Interviewer: The target is a CARDB domain-containing protein from Archaea: MDTSQMNSPTNLTLNIRNSGVAGVALVAYTVKDEGGGGYQYSKTSWTGPYLNPNQVVAVNFFIDGGAFTFHSGSWYYVTVTSARNNPFTFSVRA

The starting minibinder is: GPDTKVVVRLRGGLEYEIDLSPYLRAKGARLRRRGNRLRLERPDDYFEFPAEDPDAVIAEVRRKFPSIRVIQ

Predicted starting complex, target first:
């Protein structure tokens, strides 16, 4: 993970770099509370960004549906999934 | 408002609050139970959480959202 920024209690931005040699389309994400609460939000069908090799894209992760909100200073696991079904997990402080 | 919120009790007496409003507006919203975990589902996303007393949460959700489909 290159960088992160909390924009609102329900929106987190990560700057994600594709360090590979091929383009990557992102199609799903999950946000998990790192703490003891054990709750998670999953967007299972998502029109995410496409990243060219070495491209950095600001990616917004929204928590919808009455889920938890991002608390400033708390840690979360964010997993994005590519169209090739490859998961990538980031540990993020909001 | 408060009529769309459900308080879920975690083990150890801790609580958190879930807003049902997005699910009240969604077609096909479902509440799925698997053991001590509950999942509020829509076609393209879900929120999953543990509950100390899943049956109490289900009852409260049904009271506030009587048309919700519950899968146990």
């Amino acid at each position: 993970m290159d960088t992160s920024q909390m924009n609102s209690p329900t929106n987190l931005t990560l700057n994600i770099r594709n360090s590979g040699v091929a383009g990557v389309a992102l199609v799903a994400y999950t946000v998990k509370d790192e703490g003891g609460g054990g709750y998670q939000y999953s967007k299972t069908s998502w029109t995410g960004p496409y990243l060219n090799p070495n491209q950095v894209v600001a990616v917004n992760f929204f928590i919808d549906g009455g889920a938890f909100t991002f608390h400033s200073g708390s840690w979360y696991y964010v997993t994005v999934t590519s169209a090739r079904n490859n998961p990538f997990t980031f540990s993020v402080r909001a | 408002g408060p009529d769309t919120k459900v308080v879920v009790r975690l083990r150890g007496g801790l609580e958190y609050e879930i807003d049902l409003s997005p699910y009240l507006r969604a077609k096909g919203a479902r509440l799925r139970r698997r053991g001590n975990r509950l999942r509020l589902e829509r076609p393209d996303d879900y929120f999953e959480f543990p509950a100390e007393d899943p049956d109490a949460v289900i009852a409260e959700v049904r009271r506030k959202f009587p048309s919700i489909r519950v899968i146990q």

Designer: Every structure and outcome here is a computed prediction, with nothing measured.

Interviewer: The first design puts serine in place of binder Tyr23, which hydrogen-bonds to the target's Gly65 backbone, and tyrosine in place of Glu48, which pairs backbones with target Gln40. I need something at least as good as the start. Does it clear that bar?

Designer: No, it is predicted to fall short. Tyr48 keeps the pairing and rests against Gln40, but binder Ser23 and Pro22 both let go of Gly65. Either swap could be responsible.

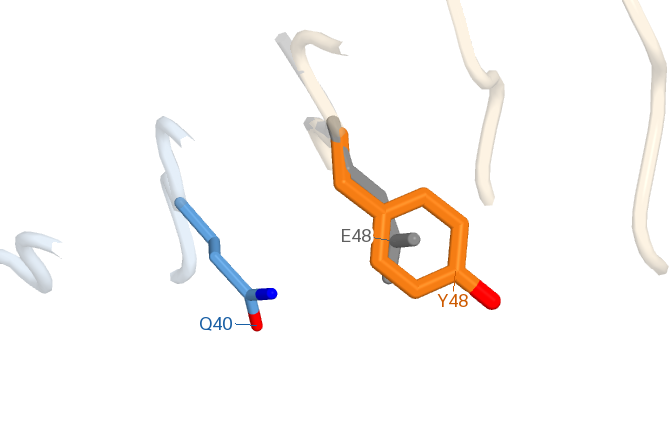
Tyrosine replaces Glu48 beside target Gln40, with the old side chain gray, the new one orange and the target blue. Only one of the repeated predictions is pictured each time, with dashes for its possible hydrogen bonds; some don't hold up in repeat predictions, and the text doesn't count them.

Interviewer: Take asparagine in place of binder Asp44, which contacts target Thr44 and Ser45, and serine in place of Asp45, which contacts target Tyr41 and Lys43. Is binding unchanged?

Designer: No, predicted binding goes down. The binder cannot be placed reliably, so there are no new contacts to interpret.

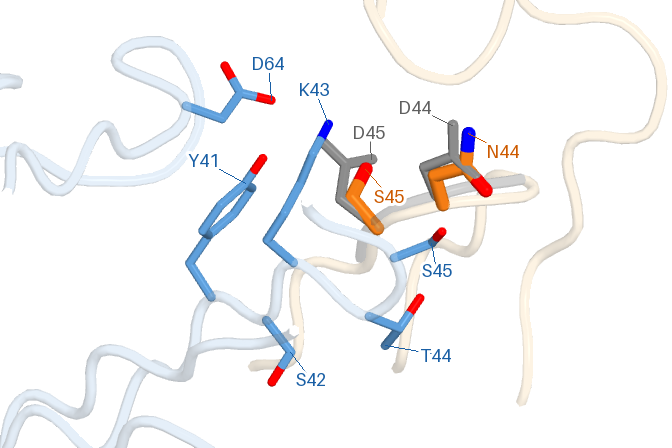
Asparagine and serine replace Asp44 and Asp45 near target Tyr41, Lys43 and Thr44.

Interviewer: How does recognition change with alanine in place of binder Arg42, which forms a salt bridge with target Asp64, and tyrosine in place of Phe47, which lies against target Tyr39, Gln40, Ala67 and Phe68?

Designer: Modelled recognition worsens sharply, leaving no dependable arrangement. Losing the charge pair or burying a hydroxyl could each be costly.

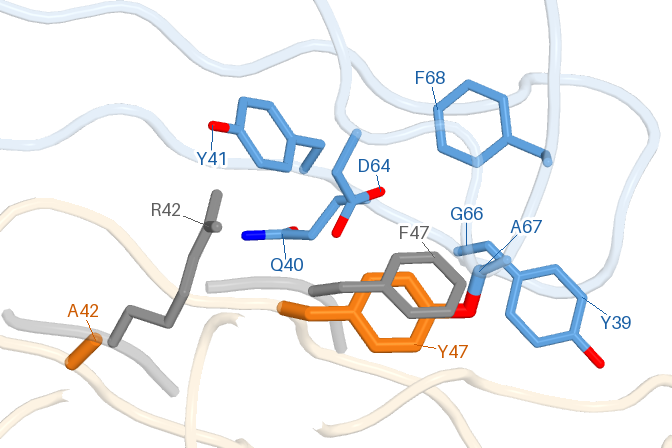
Alanine and tyrosine replace Arg42 and Phe47 near target Tyr39, Asp64 and Phe68.

Interviewer: With methionine in place of binder Tyr23, the partner of target Gly65, is binding tighter?

Designer: No, it is predicted to be about as tight, so the start remains the working design. Binder Met23 and Ile18 reach target Ala67 while Pro22 leaves Gly65, perhaps an even trade.

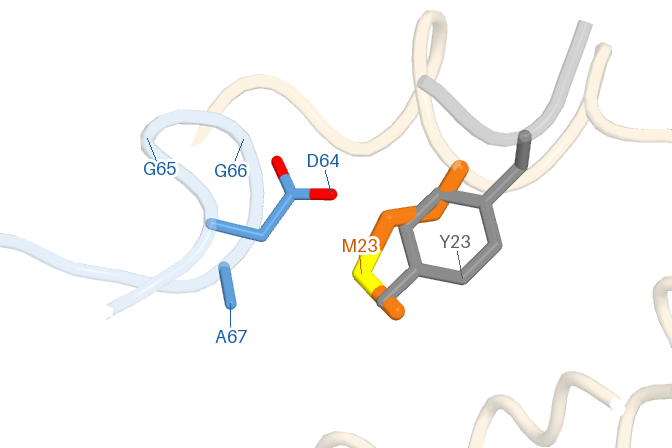
Methionine replaces Tyr23 near target Gly65 and Ala67.

Interviewer: Consider histidine in place of binder Asp45, beside target Tyr41 and Lys43, and serine in place of Tyr46, which hydrogen-bonds to target Gln40 and Ser42. Does that at least match the working design?

Designer: No, the prediction falls far short, with no trustworthy placement. Both swaps alter the strand that runs along the target, which may explain it, but their effects cannot be separated.

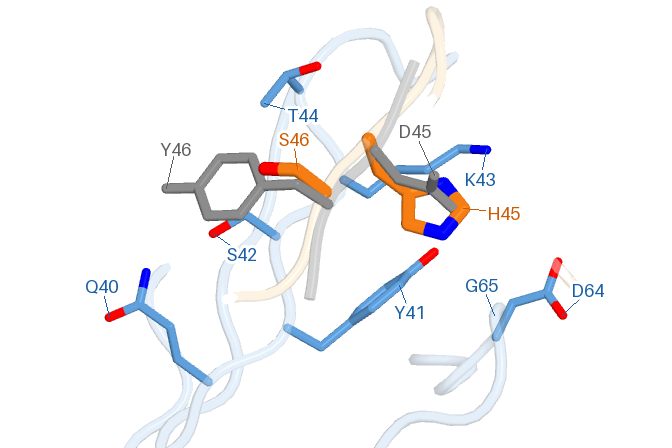
Histidine and serine replace Asp45 and Tyr46, overlaid on the earlier pose near target Tyr41, Ser42 and Lys43.

Interviewer: Does phenylalanine in place of binder Tyr23, which hydrogen-bonds to target Gly65, leave binding unchanged?

Designer: No, predicted binding goes up, and this becomes the working design. Phe23 makes no lasting contact here, and binder Pro50 loses target Tyr39, so the contacts don't explain the gain.

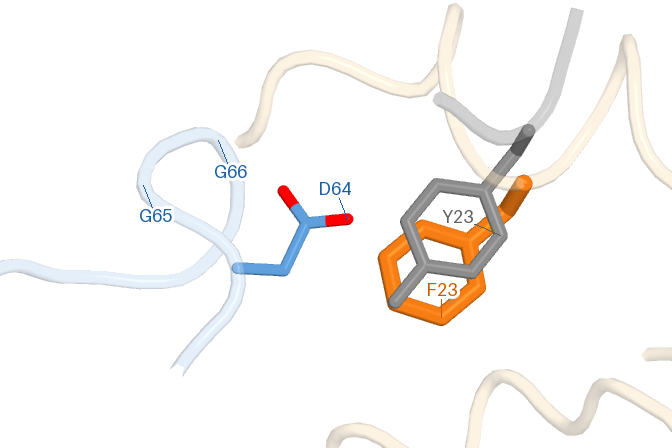
Phenylalanine replaces Tyr23 near target Asp64, Gly65 and Gly66.

Interviewer: What happens to recognition with tyrosine in place of binder Arg42, the partner of target Asp64, and valine in place of Phe49, which leans on target Tyr39?

Designer: It worsens greatly in the prediction, and the binder's position becomes uncertain. The missing positive charge, the missing ring at position 49, or both may matter.

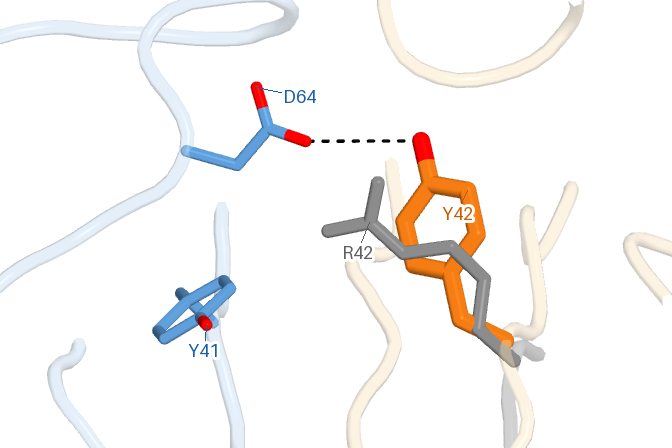
Tyrosine replaces Arg42 near target Tyr41 and Asp64.

Interviewer: Binder Tyr16 hydrogen-bonds to the target's Ala67 backbone and touches its Phe68, while binder Ile18 has no consistent partner. Does a design with arginine in place of Tyr16 and leucine in place of Ile18 bind more tightly?

Designer: Yes, it is predicted to, and both swaps carry forward. Arg16 holds no regular contact, while Leu18 settles against Ala67. That nonpolar contact may help, though neither swap can take the credit alone.

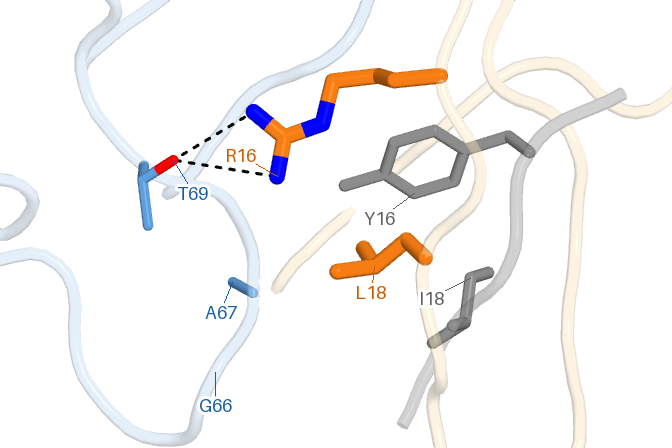
Arginine and leucine replace Tyr16 and Ile18 near target Ala67 and Thr69, with the old binder overlaid on the new pose.

Interviewer: Binder Gly13 makes a backbone hydrogen bond with target Gly35. Is tryptophan in place of Gly13 at least as good?

Designer: No, it is expected to fall short. The bond disappears and the binder shifts. The loop may need glycine's small size or flexibility.

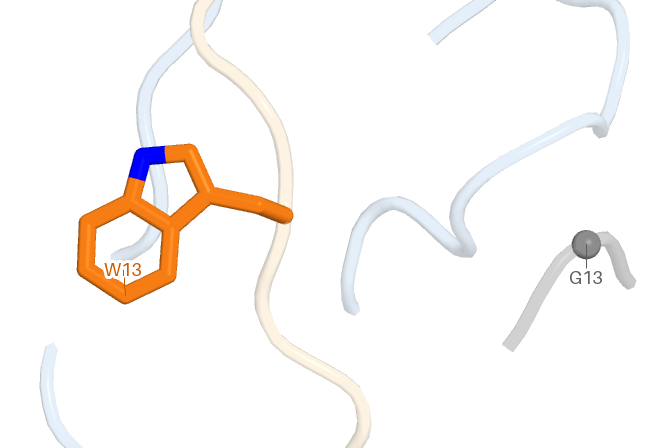
Tryptophan replaces Gly13, with the old binder overlaid on the new pose.

Interviewer: Now take leucine in place of that same Gly13, and glycine in place of binder Phe47, which sits against target Tyr39, Ala67 and Phe68. Does binding stay the same?

Designer: No, predicted binding drops steeply. Leu13 has no stable contact, and Gly47 only grazes the target. The binder moves, its Phe23 meeting target Asp64 and its Leu10 leaving Tyr39. Removing the ring plausibly leaves a hydrophobic patch uncovered, though the loop swap may contribute.

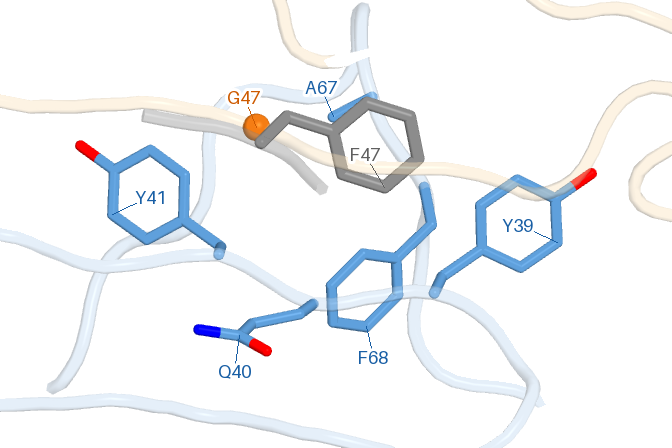
Glycine replaces Phe47 near target Tyr39, Ala67 and Phe68.

Interviewer: How does methionine in place of binder Glu48, the backbone partner of target Gln40, alter recognition?

Designer: Computed recognition worsens. Met48 keeps the pairing and lies against Gln40, binder Tyr46 stops resting on that residue, and Pro50 regains target Tyr39. The earlier tyrosine here also leaned on Gln40 in a losing design, so covering it seems a poor substitute for glutamate.

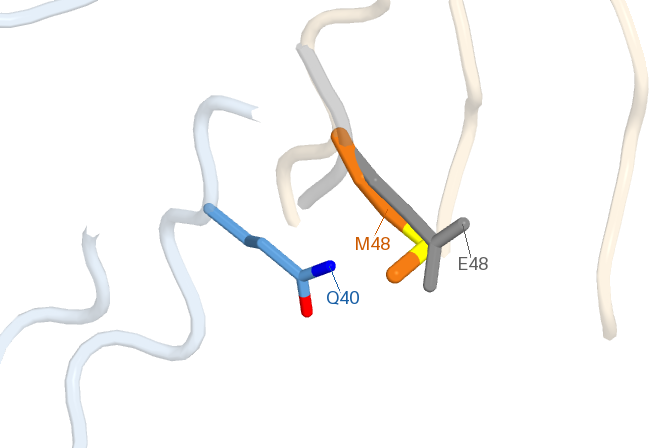
Methionine replaces Glu48 beside target Gln40.

Interviewer: Binder Tyr46 hydrogen-bonds to target Gln40 and Ser42 and touches Thr44. Does leucine in place of Tyr46 tighten binding?

Designer: No, the modelled binding is less tight. Leu46 keeps the backbone bond to Ser42 and still touches Ser42 and Thr44, but the other hydrogen bonds vanish and the binder shifts. This polar surface probably suits a ring bearing a hydroxyl.

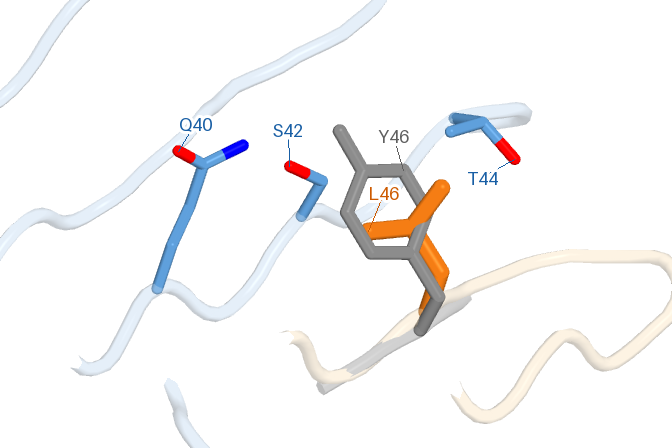
Leucine replaces Tyr46 near target Gln40, Ser42 and Thr44.

Interviewer: Binder Arg42 now only brushes target Tyr41, Asp64 and Gly65. Does alanine in place of Arg42, on its own, meet the working design's standard?

Designer: No, it is predicted to fall far short. Ala42 loses touch with the target, binder Tyr46 stops resting on target Gln40, and Pro50 gains target Tyr39. Those changes hardly explain so large a loss, although arginine may offset the repulsion between binder Asp45 and target Asp64. This swap could also account for the earlier loss alongside tyrosine at 47.

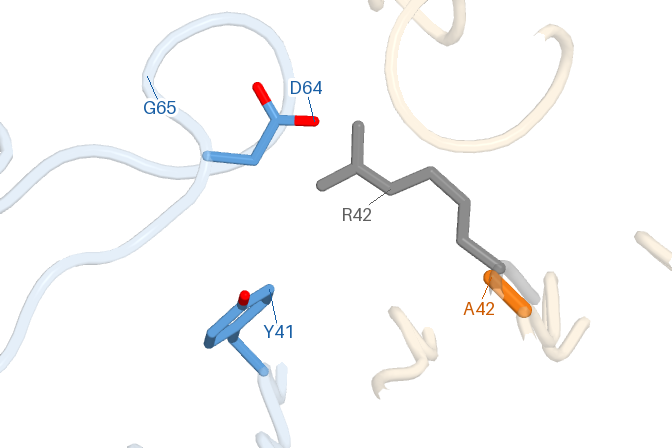
Alanine replaces Arg42 near target Tyr41, Asp64 and Gly65.

Interviewer: Does serine in place of binder Leu10, which touches target Tyr39, leave binding unchanged?

Designer: Yes, predicted binding is about the same, and the working design keeps leucine. Ser10 gives up the contact, but binder Arg16, Pro22 and Phe23 pick up target Tyr39, Gly65 and Tyr41 respectively, which may compensate.

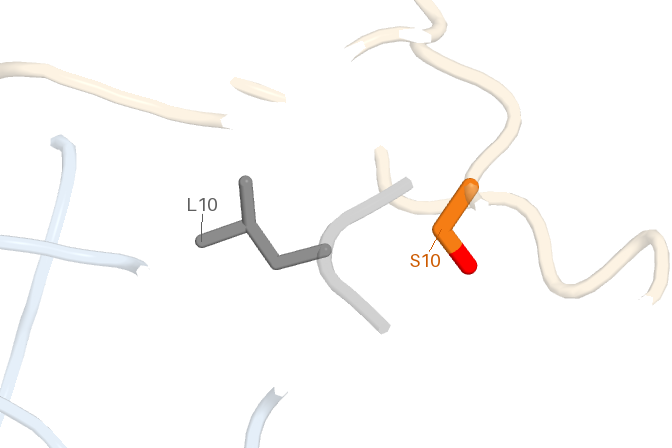
Serine replaces Leu10, with the old binder overlaid on the new pose.

Interviewer: Binder Leu18 rests on target Ala67. How does phenylalanine in place of Leu18 affect recognition?

Designer: Predicted recognition improves, and the swap joins the working design. Phe18 reaches target Tyr39 and Phe68, whose rings probably suit a larger aromatic partner. Binder Leu14 also meets Tyr39, and Arg16 hydrogen-bonds to the target's Thr69 backbone, although Tyr46 no longer lies against target Gln40.

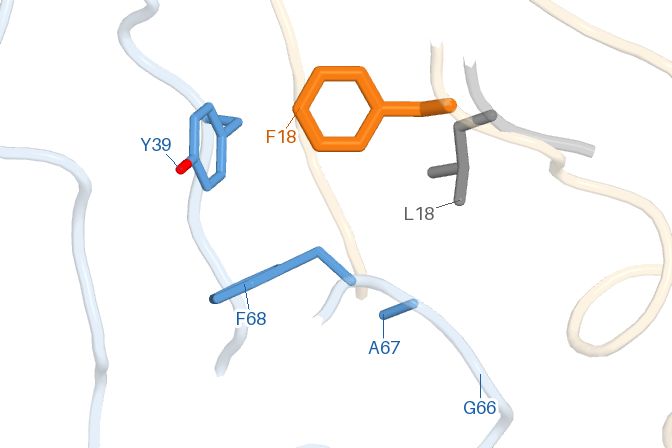
Phenylalanine replaces Leu18 near target Tyr39, Ala67 and Phe68.

Interviewer: Take glycine in place of binder Arg42, which skims target Tyr41, Asp64 and Gly65, and leucine in place of Asp44, whose backbone bonds to target Thr44 and Ser45. Is binding tighter?

Designer: No, it is expected to be less tight. Leu44 preserves those bonds, but Gly42 has no firm contact. Binder Leu14 and Arg16 lose target Tyr39, and Arg16 loses the Thr69 backbone, while Pro22 and Phe47 gain target Gly65 and Gln40. Arginine's removal is the likelier cause, since every design lacking it fares worse, but leucine may contribute.

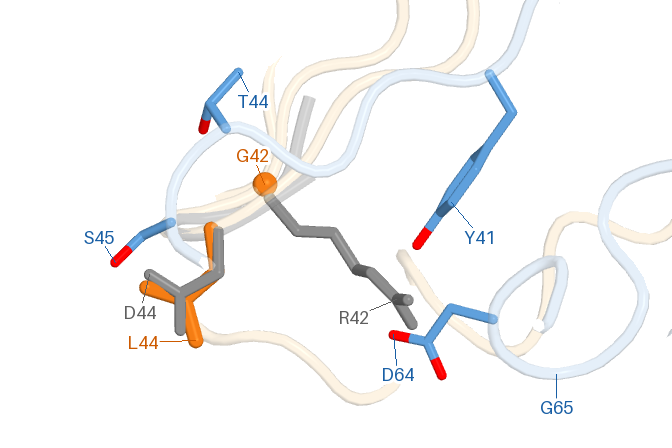
Glycine and leucine replace Arg42 and Asp44 near target Thr44, Ser45 and Asp64.

Interviewer: Which design comes out best overall?

Designer: The one with arginine in place of Tyr16 and phenylalanine in place of both Ile18 and Tyr23. It has a confidently modelled interface and is predicted to be far better than the start: GPDTKVVVRLRGGLEREFDLSPFLRAKGARLRRRGNRLRLERPDDYFEFPAEDPDAVIAEVRRKFPSIRVIQ

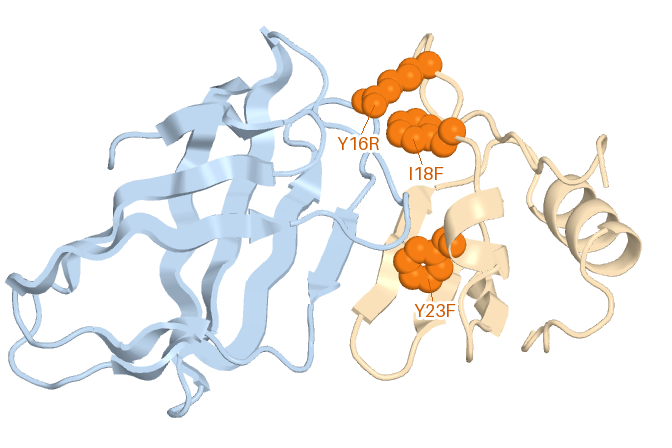
The final complex shows the target in pale blue, the binder in pale orange and the changed side chains as orange spheres.

Interviewer: What does this target want from a binder?

Designer: The predictions favor backbone pairing between binder residues 44 to 48 and the target stretch from Gln40 to Ser45. On the binder, they favor tyrosine at 46 for hydrogen bonds to Gln40 and Ser42, and phenylalanines at 47 and 18 against target Tyr39 and Phe68. Phenylalanine also beats tyrosine and methionine at 23, and ends up beside target Gly65 and Ala67. Binder Arg16 ultimately hydrogen-bonds to target Tyr39 and Thr69, though its own contribution is not isolated, and position 10 tolerates serine.

The predictions also favor keeping the binder's Arg42 near target Asp64, however light its contacts look. They argue against bulk at Gly13, methionine in place of Glu48, and stripping the rings from positions 46 and 47.